# Side-chain recognition between a minibinder and a Panacea domain protein

The target was an antitoxin SocA-like Panacea domain-containing protein from Bacillota.

Target sequence: MVDILDAARYLVFLSYGRKQYSLTPLKLQKLLYLAQGWSYVWDKKAAFSDEFEAWQYGPVNKKVYEEFKRYGRSEIPEREGLHSLRDFDVTETLAAIWDEYGKKTAYDLVELTHQQKPWYDAYSQRKKITNNSIKQFFQSTYI

Starting minibinder sequence: MKKKTRKEIKGSPEIFIEATKQFEEALRKEREKSPESRAFSKRFREAAENEDKLTDEEYERIFWR

The site was extended and largely helical. The first two helices of the 65-residue binder covered target Trp38, Trp42, Tyr142 and nearby acidic residues. Helix 3 crossed target Tyr57, Tyr107, Glu111 and His114, while helix 4 and the tail reached target Trp55, Tyr65 and Arg73. All structures and binding effects were computed, and none was measured. Each candidate carried one or more replacements in the current lead, the best binder design up to that point, and was ranked against it.

1. Note on p.Glu60Tyr with p.Arg65Phe: predicted binding stayed about level. In helix 4, Tyr60 exchanged the glutamate's hydrogen bond to target Tyr65 for bonds to the backbone of target Lys69 and Gly72. In the tail, Phe65 met target Trp55 and Tyr65 but lost a backbone hydrogen bond to target Gln56. Gains and losses may have cancelled, and neither replacement was kept.

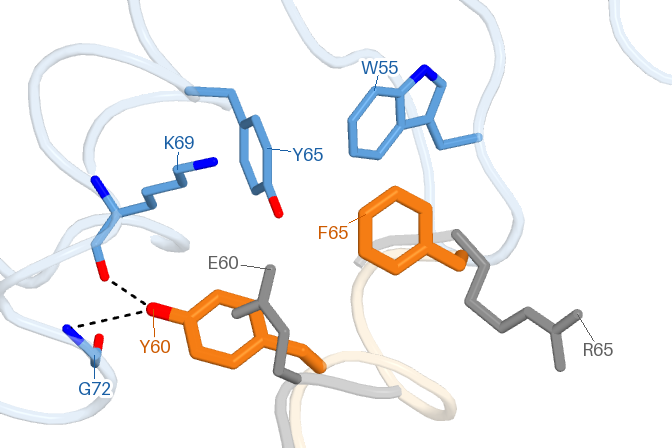
Replacements p.Glu60Tyr and p.Arg65Phe, with old side chains in gray, new ones in orange, and target Trp55, Tyr65, Lys69 and Gly72 in blue. Here and below, any dashes link polar atoms that lie close in one sampled model; the description keeps to bonds found in a majority of the models.

2. By the model's reckoning, the p.Phe40Met candidate was a stronger binder than the current lead. Both side chains lay against target His114 and Trp119 from helix 3, so the contacts did not explain the gain. Flexible methionine may have fitted those rings more comfortably. It was carried forward.

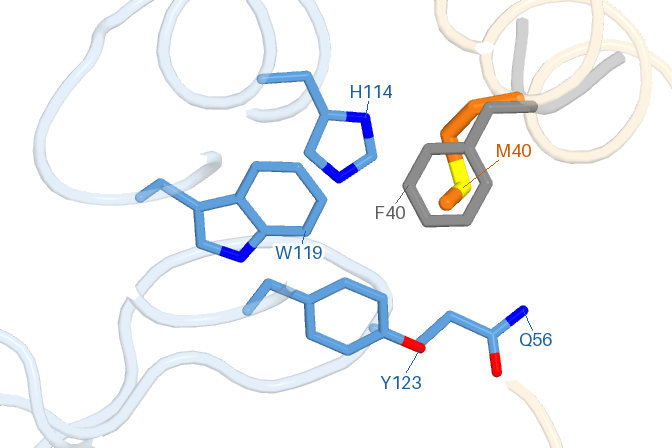
Replacement p.Phe40Met beside target His114, Trp119 and Tyr123.

3. After p.Glu24Tyr, the binder showed a loss in predicted affinity. The helix 2 glutamate had rested against target Leu112, whereas the tyrosine could not be placed reliably. Added bulk or lost charge was possibly responsible, and Glu24 stayed.

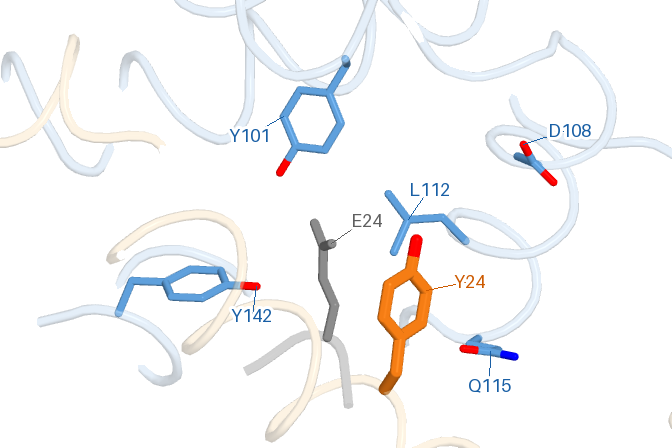
Replacement p.Glu24Tyr with target Tyr101, Leu112 and Tyr142.

4. With p.Lys10Met, p.Glu24Met and p.Glu51Tyr included, the binder was expected to fall far short of the current lead. Binder Lys10 had formed salt bridges with target Asp43 and Glu92, which neutral methionine cannot do. Binder Glu24 had touched target Leu112, and binder Glu51 had hydrogen-bonded to target Arg73 and Tyr107. The new geometry was uncertain, no single replacement could be blamed, and all were dropped.

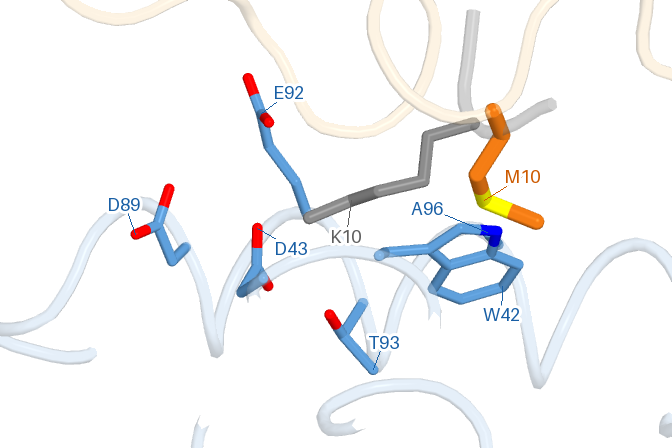
Replacement p.Lys10Met, overlaid on the earlier design's position near target Trp42, Asp43 and Glu92.

5. Note on p.Ile9Asn with p.Trp64Phe: computed binding went down. Ile9 in helix 1 had covered target Trp38 and Trp42, and Trp64 in the tail had occupied a pocket lined by target Pro25, Leu26, Gln29, Trp55, Val60 and Tyr65. Either replacement could have reduced nonpolar burial, but no dependable structure emerged, and neither was adopted.

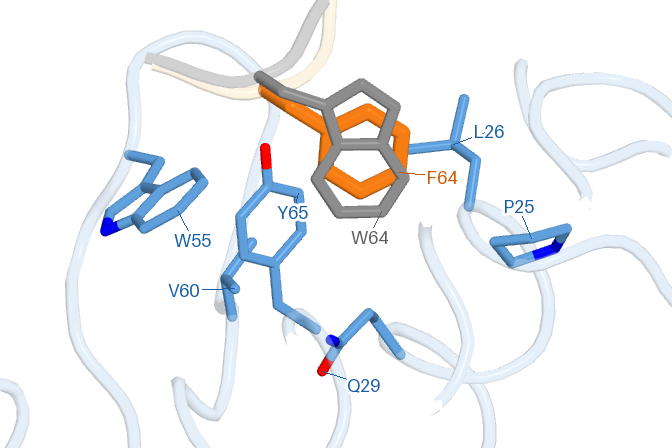
Replacement p.Trp64Phe among target Pro25, Leu26, Trp55 and Tyr65.

6. The model rated the p.Phe44Asn candidate a stronger binder, and it became the current lead. The helix 3 ring had touched target Tyr57, Tyr107, Val110 and Glu111, whereas asparagine hydrogen-bonded to target Glu111 and His114. Binder Ser41 also bonded to that glutamate, while binder Arg45 lost its salt bridge to it. A small polar side chain apparently suited this partly polar patch.

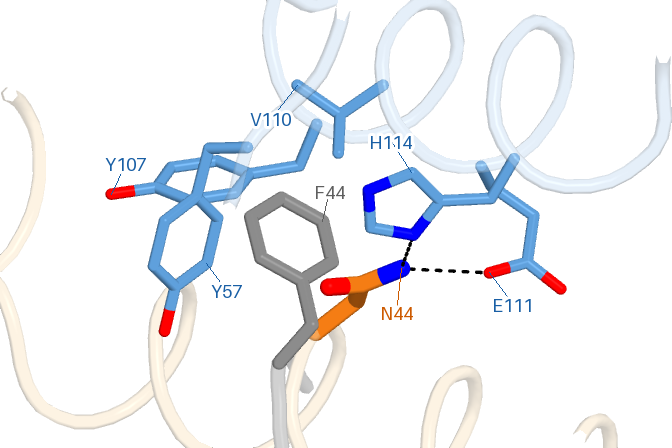
Replacement p.Phe44Asn facing target Tyr57, Tyr107, Glu111 and His114.

7. After p.Ala48Met, modelled affinity remained near parity with the current lead. The longer helix 3 side chain still touched only target Tyr107, so it seemingly buried little more useful surface. Alanine stayed.

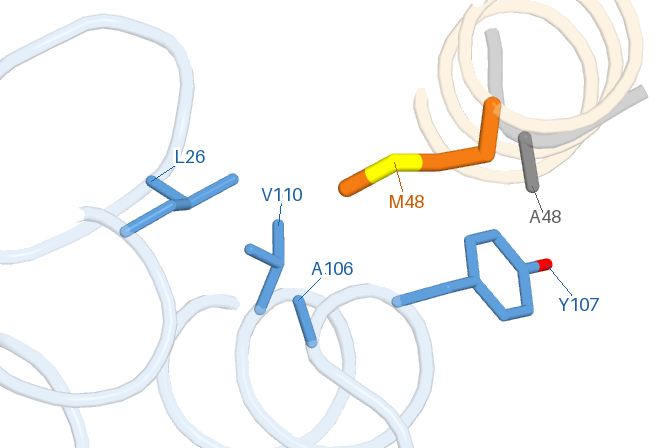
Replacement p.Ala48Met near target Leu26, Ala106, Tyr107 and Val110.

8. With p.Lys7Arg included, the binder was predicted to track the current lead closely. Neither side chain held a steady target contact from helix 1, and the charge was conserved. Contacts shifted elsewhere without evident net effect, and the replacement was not kept.

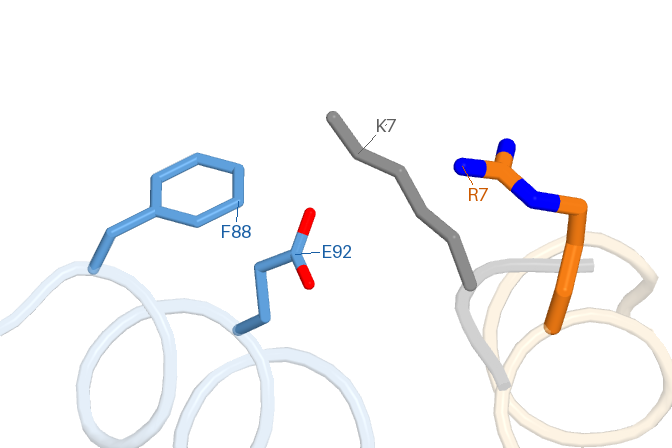
Replacement p.Lys7Arg with target Phe88 and Glu92.

9. Note on p.Ala47Lys: predicted binding went down sharply. The helix 3 alanine had sat against target Tyr57, but lysine only grazed target Gln56 and Tyr57, and binder Asn44 lost its hydrogen bond to target Glu111. A long, charged chain probably disturbed a close approach that a methyl group allowed. Ala47 was retained.

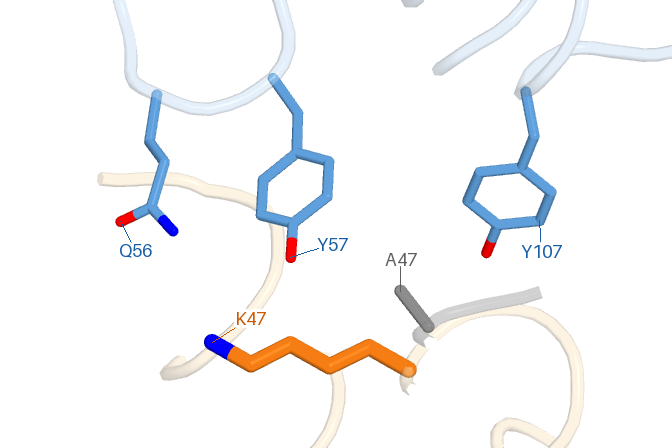
Replacement p.Ala47Lys beside target Gln56, Tyr57 and Tyr107.

10. By the model's reckoning, the candidate combining p.Ser41Pro and p.Ala47Lys was a far weaker binder, and it was set aside. Neither new residue could be located with confidence. Proline removed the hydroxyl that had bonded to target Glu111 and may have distorted helix 3, but the lysine alone had already caused a large predicted loss.

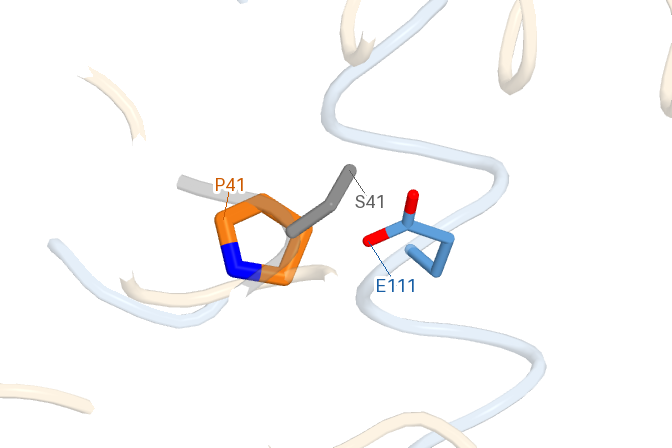
Replacement p.Ser41Pro, overlaid on the earlier design's position beside target Glu111.

11. After p.Asn44Thr and p.Ala48Phe, the binder showed a gain in computed affinity, and both were carried forward. Binder Thr44 kept the hydrogen bond to target His114 and nestled against target Tyr57, Tyr107 and Glu111. Binder Phe48 reached beyond target Tyr107 to its neighbors Leu26, Ala106 and Val110. The ring plausibly filled a nonpolar recess that methionine had missed, although the replacements were not tested separately.

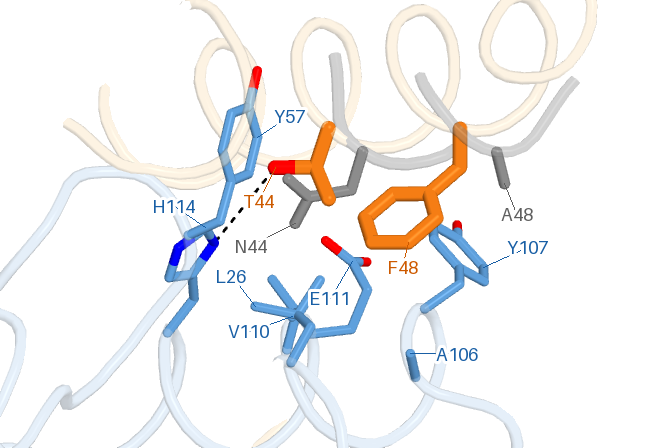
Replacements p.Asn44Thr and p.Ala48Phe with target Leu26, Tyr107, Val110, Glu111 and His114.

12. With p.Ile17Arg and p.Glu24Asp included in helix 2, the binder was expected to outbind the current lead, and both were adopted. Isoleucine had only brushed target Glu100, whereas arginine lay against it, bringing a complementary charge despite nearby target Lys103. Aspartate gave up the glutamate's salt bridge to target Lys104 but hydrogen-bonded to target Tyr101 and Tyr142. Either change could have supplied the gain.

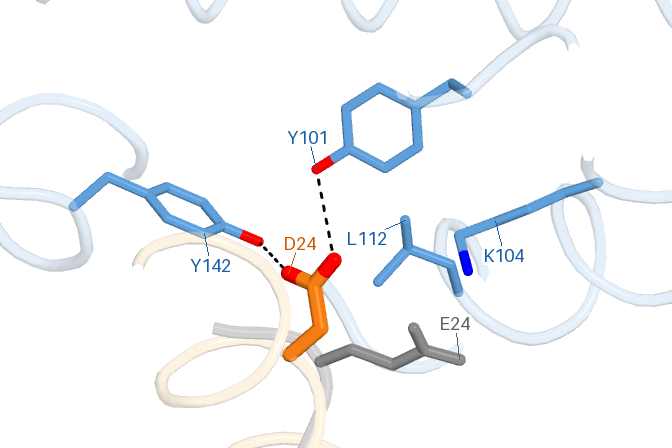
Replacement p.Glu24Asp among target Tyr101, Lys104, Leu112 and Tyr142.

13. Note on p.Lys4Tyr, p.Phe23Ala and p.Asp24Glu: modelled binding went up. In the opening loop, Tyr4 lightly touched target Tyr142 and Ile143, where lysine had lacked a steady partner. In helix 2, Ala23 kept contact with target Tyr142 using much less bulk, and Glu24 traded the aspartate's hydrogen bonds for the salt bridge to target Lys104. All three were carried forward, their separate contributions unresolved.

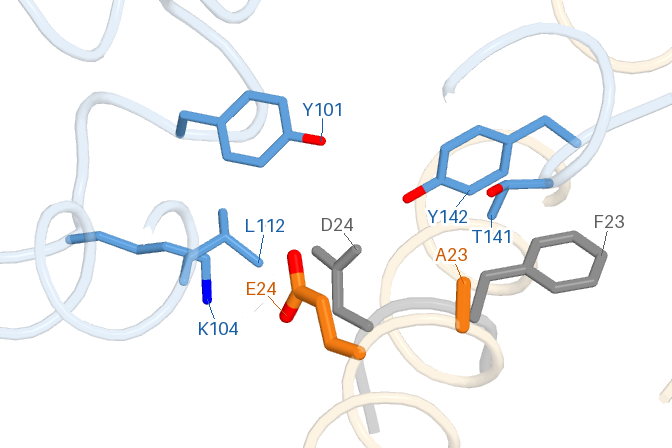
Replacements p.Asp24Glu and p.Phe23Ala with target Tyr101, Lys104, Leu112 and Tyr142.

14. The model judged the p.Trp64Phe candidate about as good a binder as the current lead, which kept its tryptophan. The smaller ring lost target Gln29 and Val60 but held target Pro25, Leu26, Trp55 and Tyr65, apparently enough of the pocket. This cast suspicion on p.Ile9Asn in candidate 5, although the surrounding sequence had since changed.

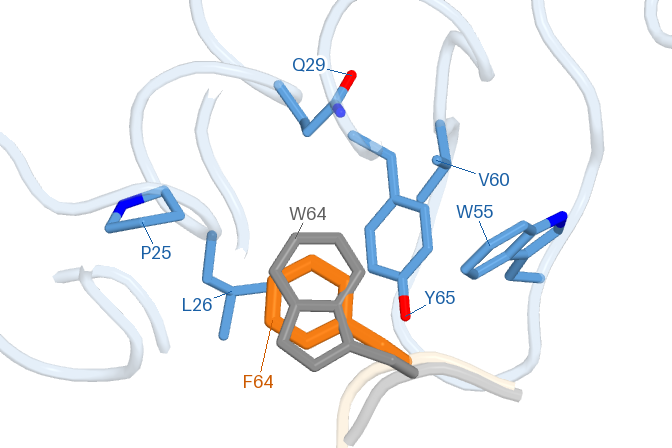
Replacement p.Trp64Phe with target Pro25, Leu26, Gln29, Trp55, Val60 and Tyr65.

15. After p.Thr20Leu, p.Phe48Ala and p.Trp64Phe, the binder lost predicted affinity, and none was kept. In helix 2, Leu20 added contacts with target Tyr101 and Tyr142 but forfeited a hydrogen bond to target Glu100. Binder Ala48 touched only target Tyr107, vacating the recess. Binder Phe64 made the same contacts as when tested alone, so positions 20 and 48 were the likelier sources of the loss.

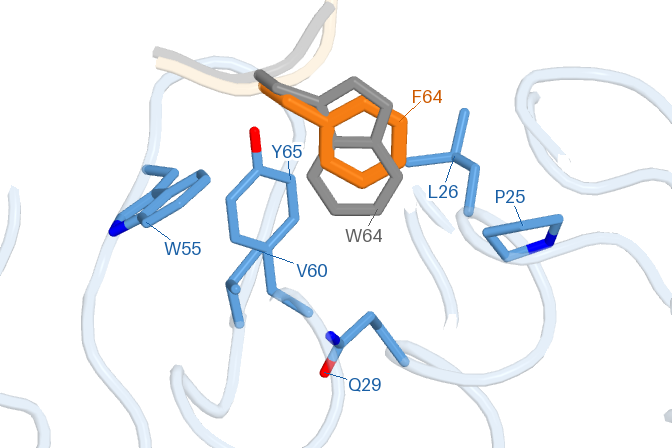
Replacement p.Trp64Phe beside target Leu26, Trp55 and Tyr65.

16. With p.Tyr4Met, p.Arg31Tyr and p.Trp64Val included, the binder was predicted to underperform the current lead by a wide margin, and all were dropped. Binder Met4 lost the tyrosine's light contacts, while Tyr31 in helix 2 kept target Gln115 and added target His114. Binder Val64 retained only Tyr65 of the target pocket. The emptied pocket was the most plausible cause, though it was not isolated.

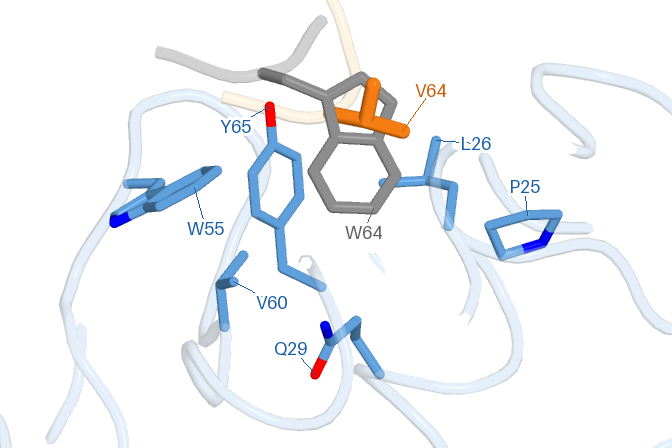
Replacement p.Trp64Val with target Pro25, Leu26, Gln29, Trp55, Val60 and Tyr65.

Candidate 13 ranked best overall, far above the start in predicted binding, and its interface was modelled with confidence. Its net replacements were p.Lys4Tyr, p.Ile17Arg, p.Phe23Ala, p.Phe40Met, p.Phe44Thr and p.Ala48Phe.

Final sequence: MKKYTRKEIKGSPEIFREATKQAEEALRKEREKSPESRAMSKRTREAFENEDKLTDEEYERIFWR

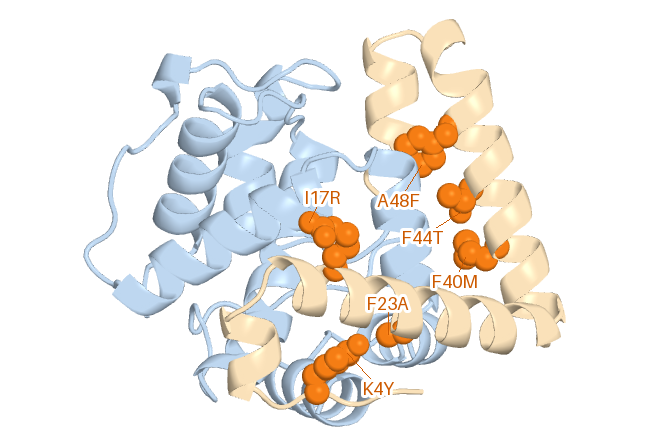
The whole final complex, with the target in pale blue, the binder in pale orange, and side chains that differ from the start as orange spheres.

Against this target, the predictions favored nonpolar anchors interspersed with matched polar groups. The anchors were an aromatic ring at binder position 64, beside target Trp55 and Tyr65, and probably another at binder position 48, against target Leu26 and Tyr107. Methionine was preferred to phenylalanine at binder position 40, and binder Ile9 and Phe16 covered target Trp38 and Trp42. Helix 3 otherwise fared best with compact residues: a small hydrogen-bonding side chain at 44, facing target Glu111 and His114, and alanine at 47, facing target Tyr57.

The favored charges, supported mostly by combined replacements, paired binder Lys10 with target Asp43, Asp89 and Glu92, binder Arg17 with target Glu100, and binder Glu24 with target Lys104. The clearest things to avoid in the binder were lysine at 47, tyrosine at 24 and phenylalanine at 44. Less directly, the predictions argued against a polar residue at 9 and a small aliphatic one at 64.